# Minibinder substitutions against a dinitrogenase iron-molybdenum cofactor biosynthesis domain

The target is a bacterial dinitrogenase iron-molybdenum cofactor biosynthesis domain-containing protein.

Target sequence: MLNMSNVRLAIPSVRPGGLSAECSGHFGRCDCFTIVEINDGKRVKDTVIDNPPHYEGGCLRPVNLLSEHQVNALVVQGIGAWPLSGFRQAGIEVYQANEPTVQKVVDAFCAGKISPIDDRQVCQHH

Starting binder sequence: HKKKHKKKHKKKHKKKHKERKKDMKKLYKFSQNEEASADELDRFKKDLAKKYGPKTAKRLFASSMKMAMQGFKSEDEMEERLLKVLQ

The predicted pose of the binder on its target:
Amino acid sequence: MLNMSNVRLAIPSVRPGGLSAECSGHFGRCDCFTIVEINDGKRVKDTVIDNPPHYEGGCLRPVNLLSEHQVNALVVQGIGAWPLSGFRQAGIEVYQANEPTVQKVVDAFCAGKISPIDDRQVCQHH
Amino acid sequence: HKKKHKKKHKKKHKKKHKERKKDMKKLYKFSQNEEASADELDRFKKDLAKKYGPKTAKRLFASSMKMAMQGFKSEDEMEERLLKVLQ
């Protein structure tokens, strides 16, 4: 679990991104990522980064993209075992939530209502 | 005798190469799958380890993850680079 004092949270987003944007169900094929800085449980800044066209590298391209922006937390609606291992190797903790907008994801994260994805739910489950 | 033996060796080599390309295509498809289950991934890992050995299978998955993070221009490019891991 991340220390809440210094979090750079990424949320897959529908264009144009930002707090009011719809969340994307596709972390690899989303239009963009909204990056939210959270200090001591409070949002202090948000930016948007584009997710380039993906005939290059598929669903693991975001691992390097988010690492280059010092992201340490990612909130997805779903993720497979393959990309989950990629994010974890890069030091990015993955959380699961099904909120419709970025603002609602951020609110839930800051309120401590979003948990890290459980290895048992991804690994060894039918 | 000699010509027949040479043709048999070439045919066996072509069949082995085609099977390796098929396996690399499957690995490429896994690299594109946002939602592959742990069971699906484990099954494919075990199949590759049975065919190529556990050390080579780990190298193939590590290489494919690195390529998927860095980027590549096409499925063919990824498959060709993965085939080189087997050399």

All structures and binding outcomes described here come from computational prediction, not measurement.

## The binder's helices and loops

The sequence containing valine in place of Ser31, methionine in place of Phe61 and tryptophan in place of Met69 is predicted to bind more loosely than the starting design, which remains the incumbent. Originally, Ser31 rests on target Trp82, Phe61 grazes it, and Met69 lies against target Leu60, Val63 and Gly86. The variant cannot be placed reliably, so crowding by the bulky tryptophan is only a possibility.

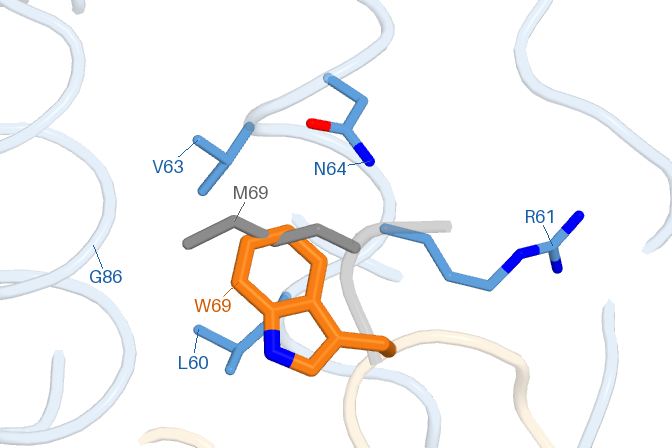
Tryptophan in place of Met69 near target Leu60, Val63 and Asn64, with the old side chain gray, the new one orange and target residues blue. The close-ups each come from a single predicted structure, whose polar contacts are dashed; the text follows the consensus of the predictions, so the two can differ.

When isoleucine in place of Glu35 and asparagine in place of Phe72 are introduced, the modelled complex is weaker. Glu35 only brushes target Gly80, whereas Phe72 covers target Gly57. Glycine leaves backbone exposed for a flat ring to lie on, so losing the phenylalanine may matter, although the variant's position is uncertain.

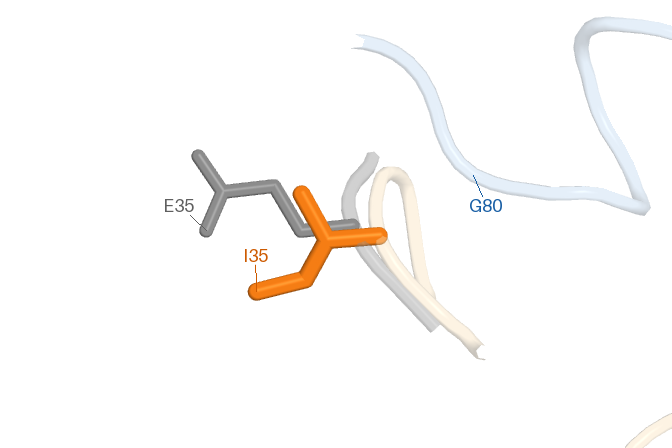
Isoleucine in place of Glu35, with target Gly80.

Histidine in place of Leu41, with threonine in place of Ser74, seems to hurt predicted binding. Ser74 has no persistent partner, but Leu41 in helix 2 meets target Ala81 and Trp82. A polar ring may suit that nonpolar patch poorly; no dependable arrangement emerges to check this.

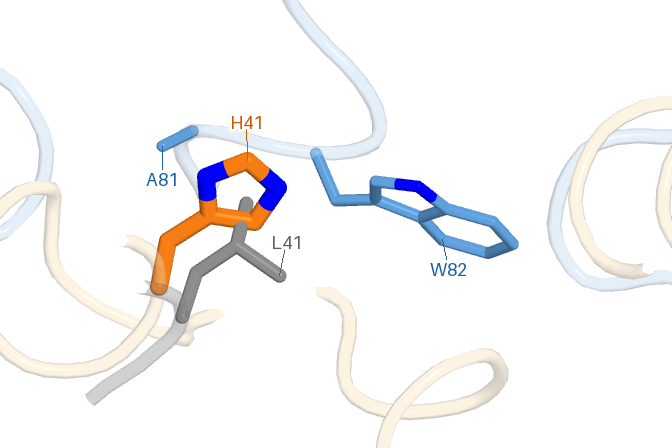
Histidine in place of Leu41, with target Ala81 and Trp82.

## The loop between helices 1 and 2

With valine in place of Glu35 and asparagine in place of Ala38, computed affinity appears higher than the incumbent's, and both substitutions are kept. Val35 remains peripheral, while Asn38 settles against target Ala81, which alanine scarcely reached. Binder Gln32 gains a hydrogen bond to target Arg29, but binder Ala36 and Leu41 lose contacts with Ala81, so the net gain has no clear source.

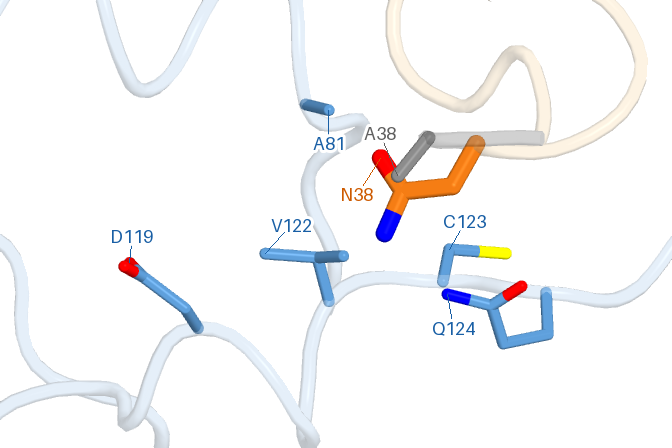
Asparagine in place of Ala38, with target Ala81, Asp119 and Cys123.

After glycine in place of Val35, serine in place of Ala36 and methionine in place of Phe61, predicted affinity is higher, and this variant becomes the incumbent. Ser36 restores the main-chain hydrogen bond with target Ala81 and adds a bond to the backbone of target Trp82, while binder Leu41 regains Ala81. Gly35 and Met61 touch the target only lightly. A flexible glycine beside a small hydroxyl plausibly helps the loop fit.

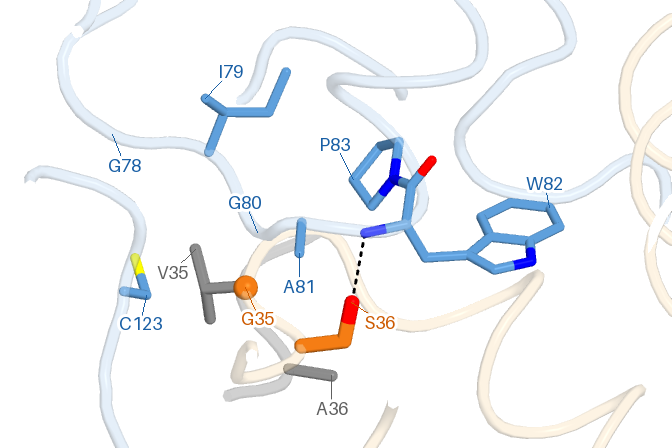
Serine in place of Ala36 and glycine in place of Val35, with target Gly80, Ala81 and Trp82.

The sequence containing isoleucine in place of Glu34, glutamine in place of Asp39 and leucine in place of Gly71 is expected to bind much more loosely, and has no well-defined placement. Glu34 hydrogen-bonds to the backbone of target Phe27, Gly28 and Arg29, which an isoleucine side chain cannot do. Asp39 and Gly71 make little or no contact, leaving position 34 the likeliest cause.

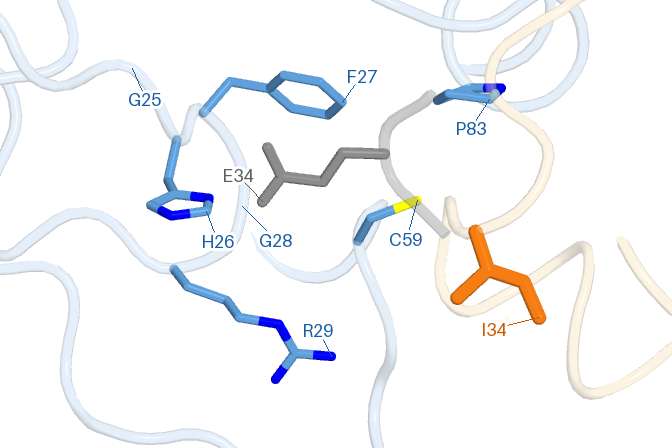
Isoleucine in place of Glu34, overlaid on the earlier design's pose, with target Phe27, Gly28 and Arg29.

## Helix 3 and the surface around target Leu60 and Trp82

When threonine in place of Asp39, arginine in place of Ser64 and leucine in place of Met69 are introduced, the predicted complex is far weaker and its geometry unresolved. Ser64 sits at the edge of target Trp82, where a long, charged arginine may not fit. Leucine also reshapes the side chain facing target Leu60 and Val63, and these effects cannot be separated.

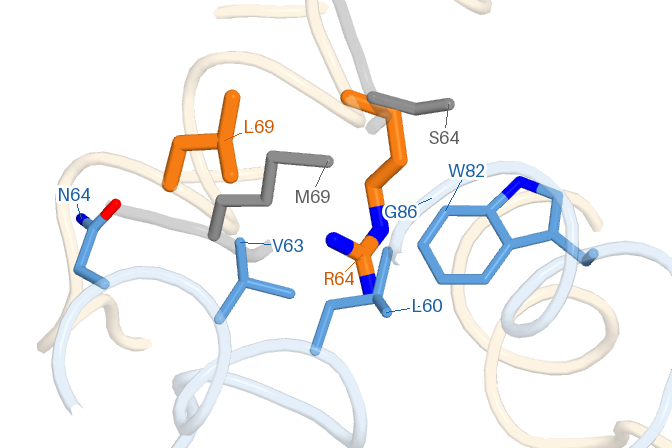
Leucine in place of Met69 and arginine in place of Ser64, overlaid on the earlier design's pose, with target Leu60, Val63 and Trp82.

Tryptophan in place of Gly35, aspartate in place of Ser36 and tryptophan in place of Met65 together seem to hurt modelled binding severely, leaving no trustworthy arrangement. Flexible Met65 fits among target Leu60, Trp82, Ser85 and Gly86, a space a rigid indole may overfill. The loop meanwhile acquires bulk and charge where Ser36 bonded to target backbone.

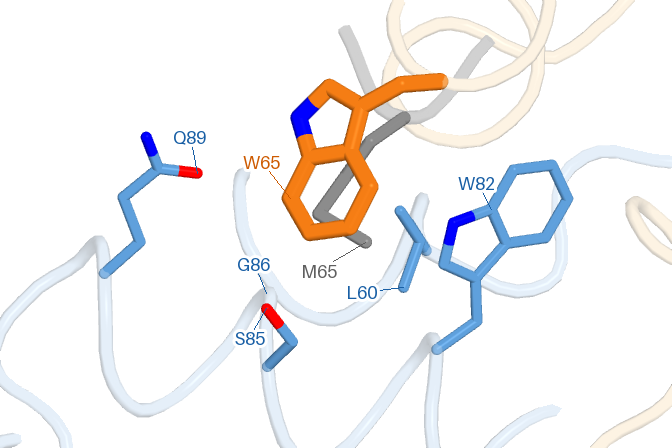
Tryptophan in place of Met65, with target Leu60, Trp82, Ser85 and Gly86.

With asparagine in place of Ser31, asparagine in place of Asp39 and aspartate in place of Glu75, predicted affinity appears lower than the incumbent's. Asn31 retains the main-chain bond with target Cys59 and exchanges packing on target Trp82 for a hydrogen bond. The other two positions stay clear of the target. Several contacts are gained elsewhere, so the interface does not readily explain the decline.

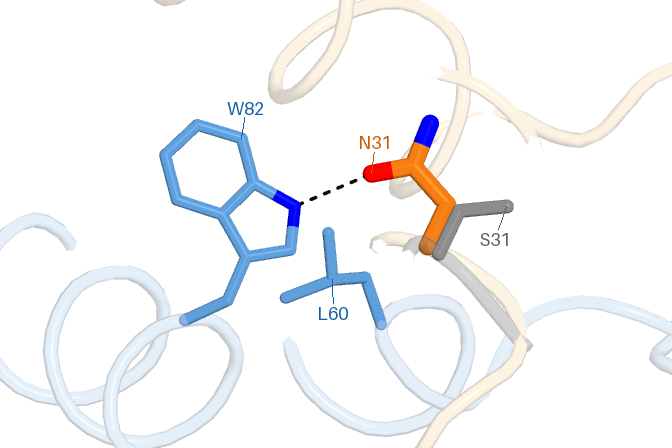
Asparagine in place of Ser31, with target Leu60 and Trp82.

After isoleucine in place of Ser31, tyrosine in place of Met61 and alanine in place of Met69, computed affinity is much lower, and the binder's location is uncertain. The first two add bulk beside target Trp82, while alanine probably leaves a gap where methionine met target Leu60 and Val63.

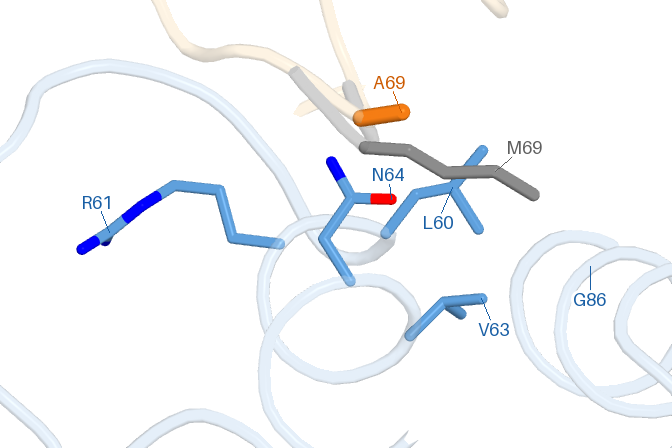
Alanine in place of Met69, with target Leu60, Val63 and Gly86.

The sequence containing aspartate in place of Gln32 and serine in place of Met69 is predicted to bind far more loosely, again without a settled position. Gln32 only skims target Arg29 and Gly57 to Cys59. Serine, like alanine, may offer too little nonpolar surface to target Leu60 and Val63.

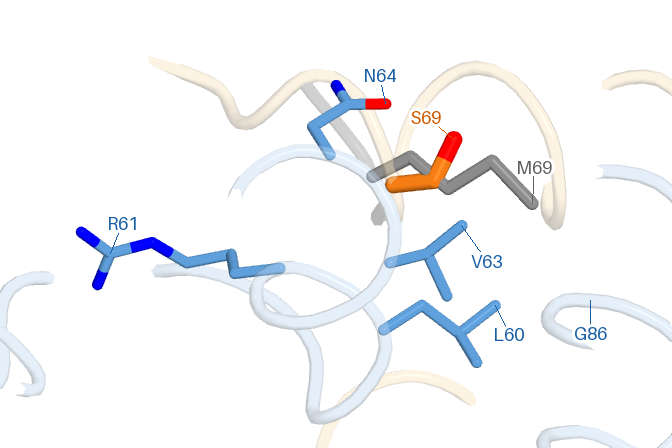
Serine in place of Met69, with target Leu60, Val63 and Gly86.

When lysine in place of Asn38, glutamine in place of Ala68 and glutamate in place of Gln70 are introduced, the modelled complex is tighter, and all three are carried forward. Ala68 rested on target Trp82; Gln68 instead lies along target Gly58 to Leu60, hydrogen-bonding to the backbone of Gly58 and Cys59 while its main chain pairs with Leu60 and Arg61. Lys38 leaves target Ala81 and lies against the oppositely charged target Asp119, and Glu70 stays marginal. The glutamine network plausibly outweighs contacts lost by binder Ser31 and Glu34.

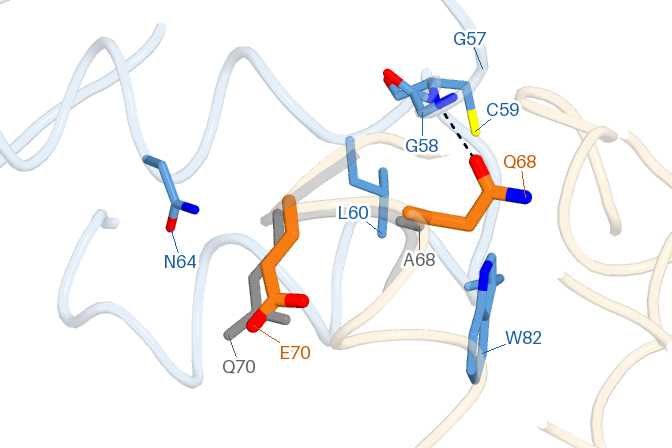
Glutamine in place of Ala68 and glutamate in place of Gln70, with target Gly58, Cys59, Leu60 and Asn64.

## The target's glycine-rich loops

Leucine in place of Phe30, with tyrosine in place of Gly35, seems to hurt predicted binding. Tyr35 adds a hydrogen bond to the backbone of target Gly25 and packs against target Gly78 and Ile79. However, Leu30 hardly reaches target Trp82, which phenylalanine lay against, and binder Gln68 loses its packing on target Cys59. These losses may exceed the gains.

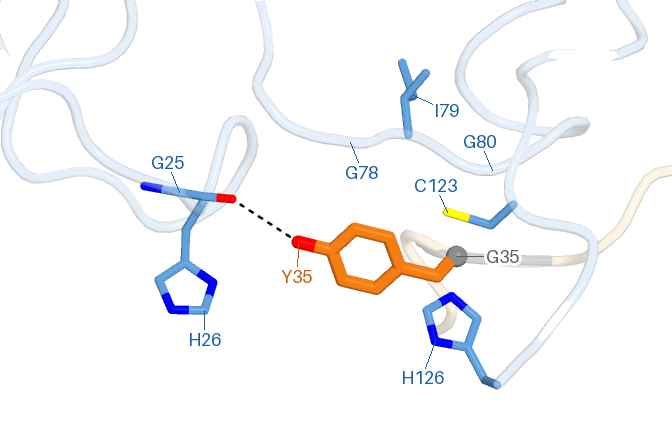
Tyrosine in place of Gly35, with target Gly25, Gly78 and Ile79.

With tryptophan in place of Ser36 and threonine in place of Gln68, computed affinity appears far below the incumbent's, and no reliable complex forms. Threonine is probably too short to reproduce glutamine's bonds to target Gly58 and Cys59, and tryptophan may disturb the close main-chain pairing with target Ala81.

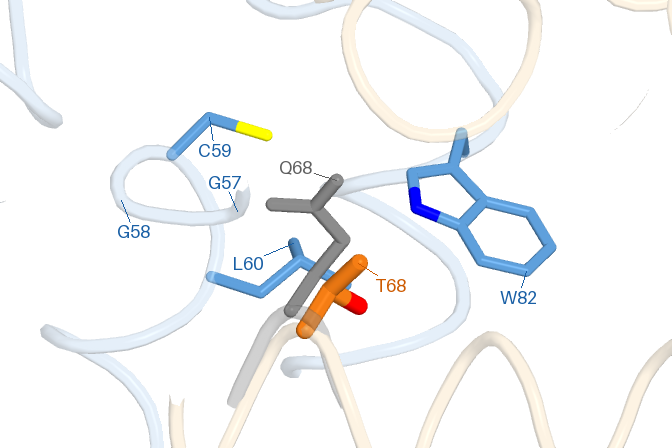
Threonine in place of Gln68, with target Gly58, Cys59 and Leu60.

After isoleucine in place of Ser31, alanine in place of Glu34, aspartate in place of Ser36 and serine in place of Met69, predicted affinity is much lower. All four original residues touch the target, at Trp82, Phe27, Ala81 and Leu60 respectively. With the variant's placement in doubt, no single substitution can be blamed.

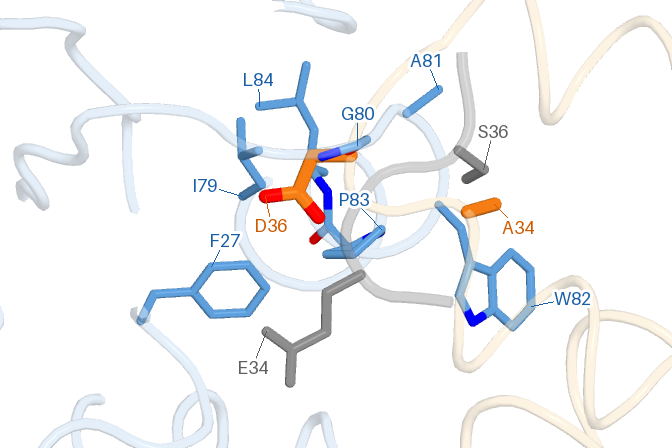
Aspartate in place of Ser36 and alanine in place of Glu34, overlaid on the earlier design's pose, with target Phe27, Gly80 and Ala81.

The sequence containing aspartate in place of Ser31 and leucine in place of Gln68 is expected to bind more loosely. Asp31 no longer rests on target Trp82. Leu68 keeps the main-chain bonds and packs against target Leu60 and Trp82, but cannot bond through its side chain to target Gly58 and Cys59. Nonpolar packing apparently does not make up for these losses.

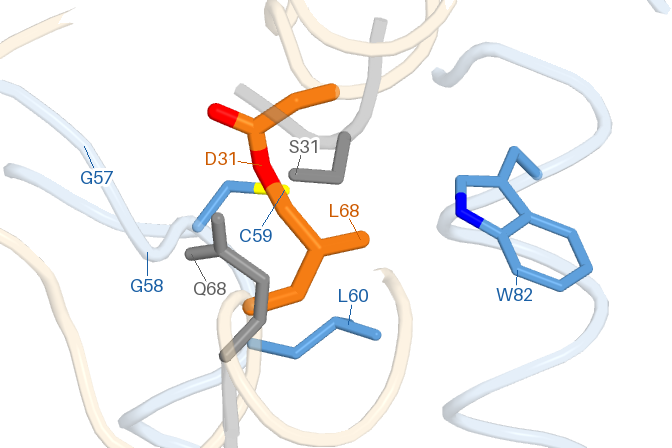
Leucine in place of Gln68 and aspartate in place of Ser31, with target Gly58, Cys59, Leu60 and Trp82.

When leucine in place of Glu70 and leucine in place of Phe72 are introduced, the predicted complex is far weaker. Neither leucine holds a lasting contact, so Phe72's packing and main-chain bond with target Gly57 disappear. Binder Gln68 also loses its bonds to target Gly58 and Cys59. Although binder residues 31, 32 and 34 gain hydrogen bonds, the result suggests that the ring helps anchor this end of the interface.

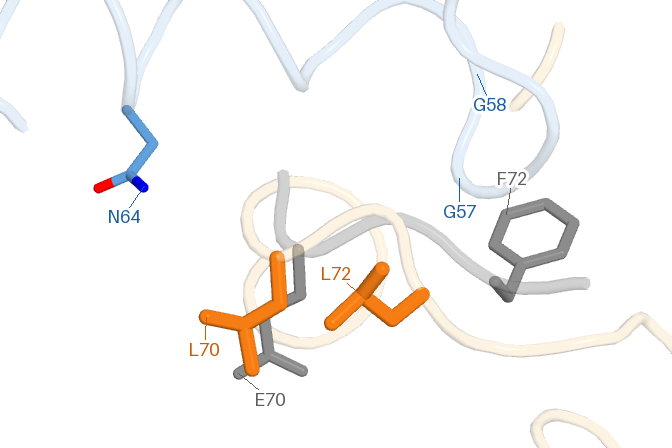
Leucine in place of both Phe72 and Glu70, with target Gly57, Gly58 and Asn64.

## Helix 3 beside target Val63 and Asn64

Alanine in place of Ser64, with isoleucine in place of Met69, seems to help modelled binding, and the pair is retained. Ala64 stays against target Trp82 and is less polar and more helix-favoring than serine. Ile69 keeps target Leu60 and Val63, gives up Gly86, and packs on Asn64 instead of hydrogen-bonding to it. Binder Glu34 also gains a salt bridge with target Arg29. Any of these changes could contribute.

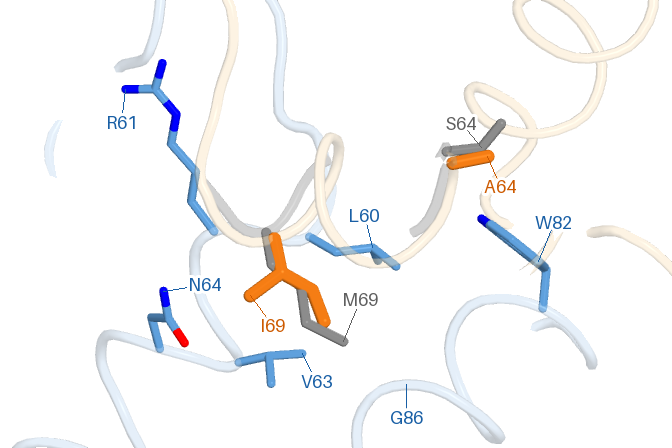
Isoleucine in place of Met69 and alanine in place of Ser64, with target Leu60, Val63, Asn64 and Trp82.

With asparagine in place of Gln32, phenylalanine in place of Lys45, leucine in place of Met67 and threonine in place of Ile69, predicted affinity appears higher than the incumbent's, and the variant is adopted. Thr69 preserves packing on target Leu60 and Val63 and recovers the backbone hydrogen bond to target Asn64. Like isoleucine, it branches at the beta carbon, a shape that may suit this site. Asn32 and Leu67 remain peripheral and Phe45 has no persistent contact, though indirect effects are possible.

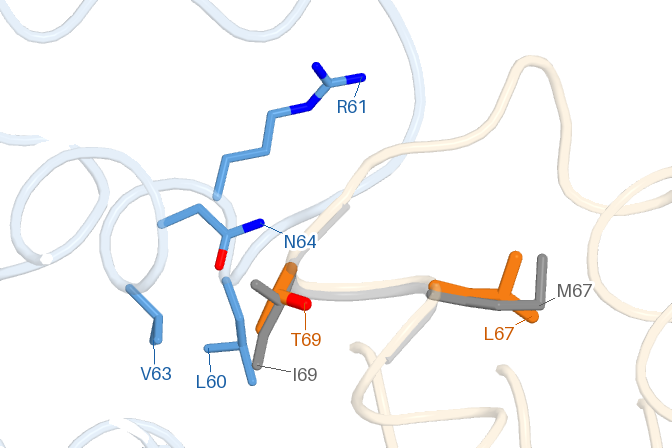
Threonine in place of Ile69 and leucine in place of Met67, with target Leu60, Val63 and Asn64.

## The complete interface

This last variant is the best overall, with a confidently modelled interface and far stronger predicted binding than the starting design.

Final binder sequence: HKKKHKKKHKKKHKKKHKERKKDMKKLYKFSNNEGSSKDELDRFFKDLAKKYGPKTAKRLMASAMKLQTEGFKSEDEMEERLLKVLQ

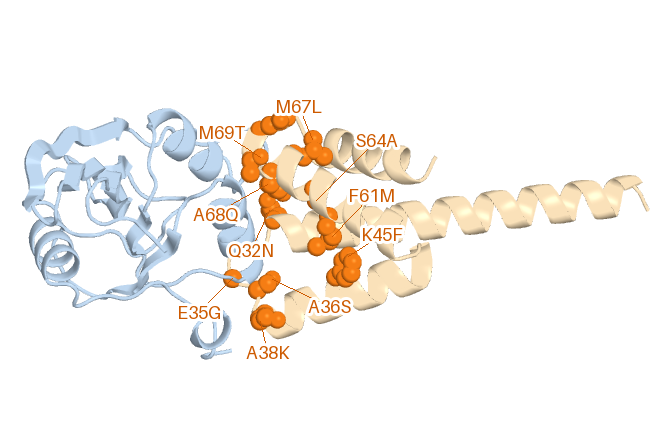
The whole final complex, with the target pale blue, the binder pale orange and side chains that differ from the start as orange spheres.

The predictions favor a binder that surrounds target Trp82 and Leu60 with well-fitted, mostly nonpolar side chains: Phe30, Leu41, Met61 and Met65, with small residues at 31 and 64. Along the target's exposed backbone, they favor Glu34 by Phe27 and Gly80, a flexible Gly35, a small Ser36 paired with Ala81, a glutamine amide at 68 reaching Cys59, and an aromatic ring at 72 over Gly57. Threonine or isoleucine at binder position 69 suits target Leu60 and Val63, and binder Lys38 sits by target Asp119.

The predictions disfavor enlarging binder Ser31, aromatic bulk at 35, 36, 65 or 69, aspartate at 36, arginine at 64, alanine or serine at 69, and loss of Phe30, Glu34, Leu41, Gln68 or Phe72. Because every variant combines substitutions, each of these preferences is an inference.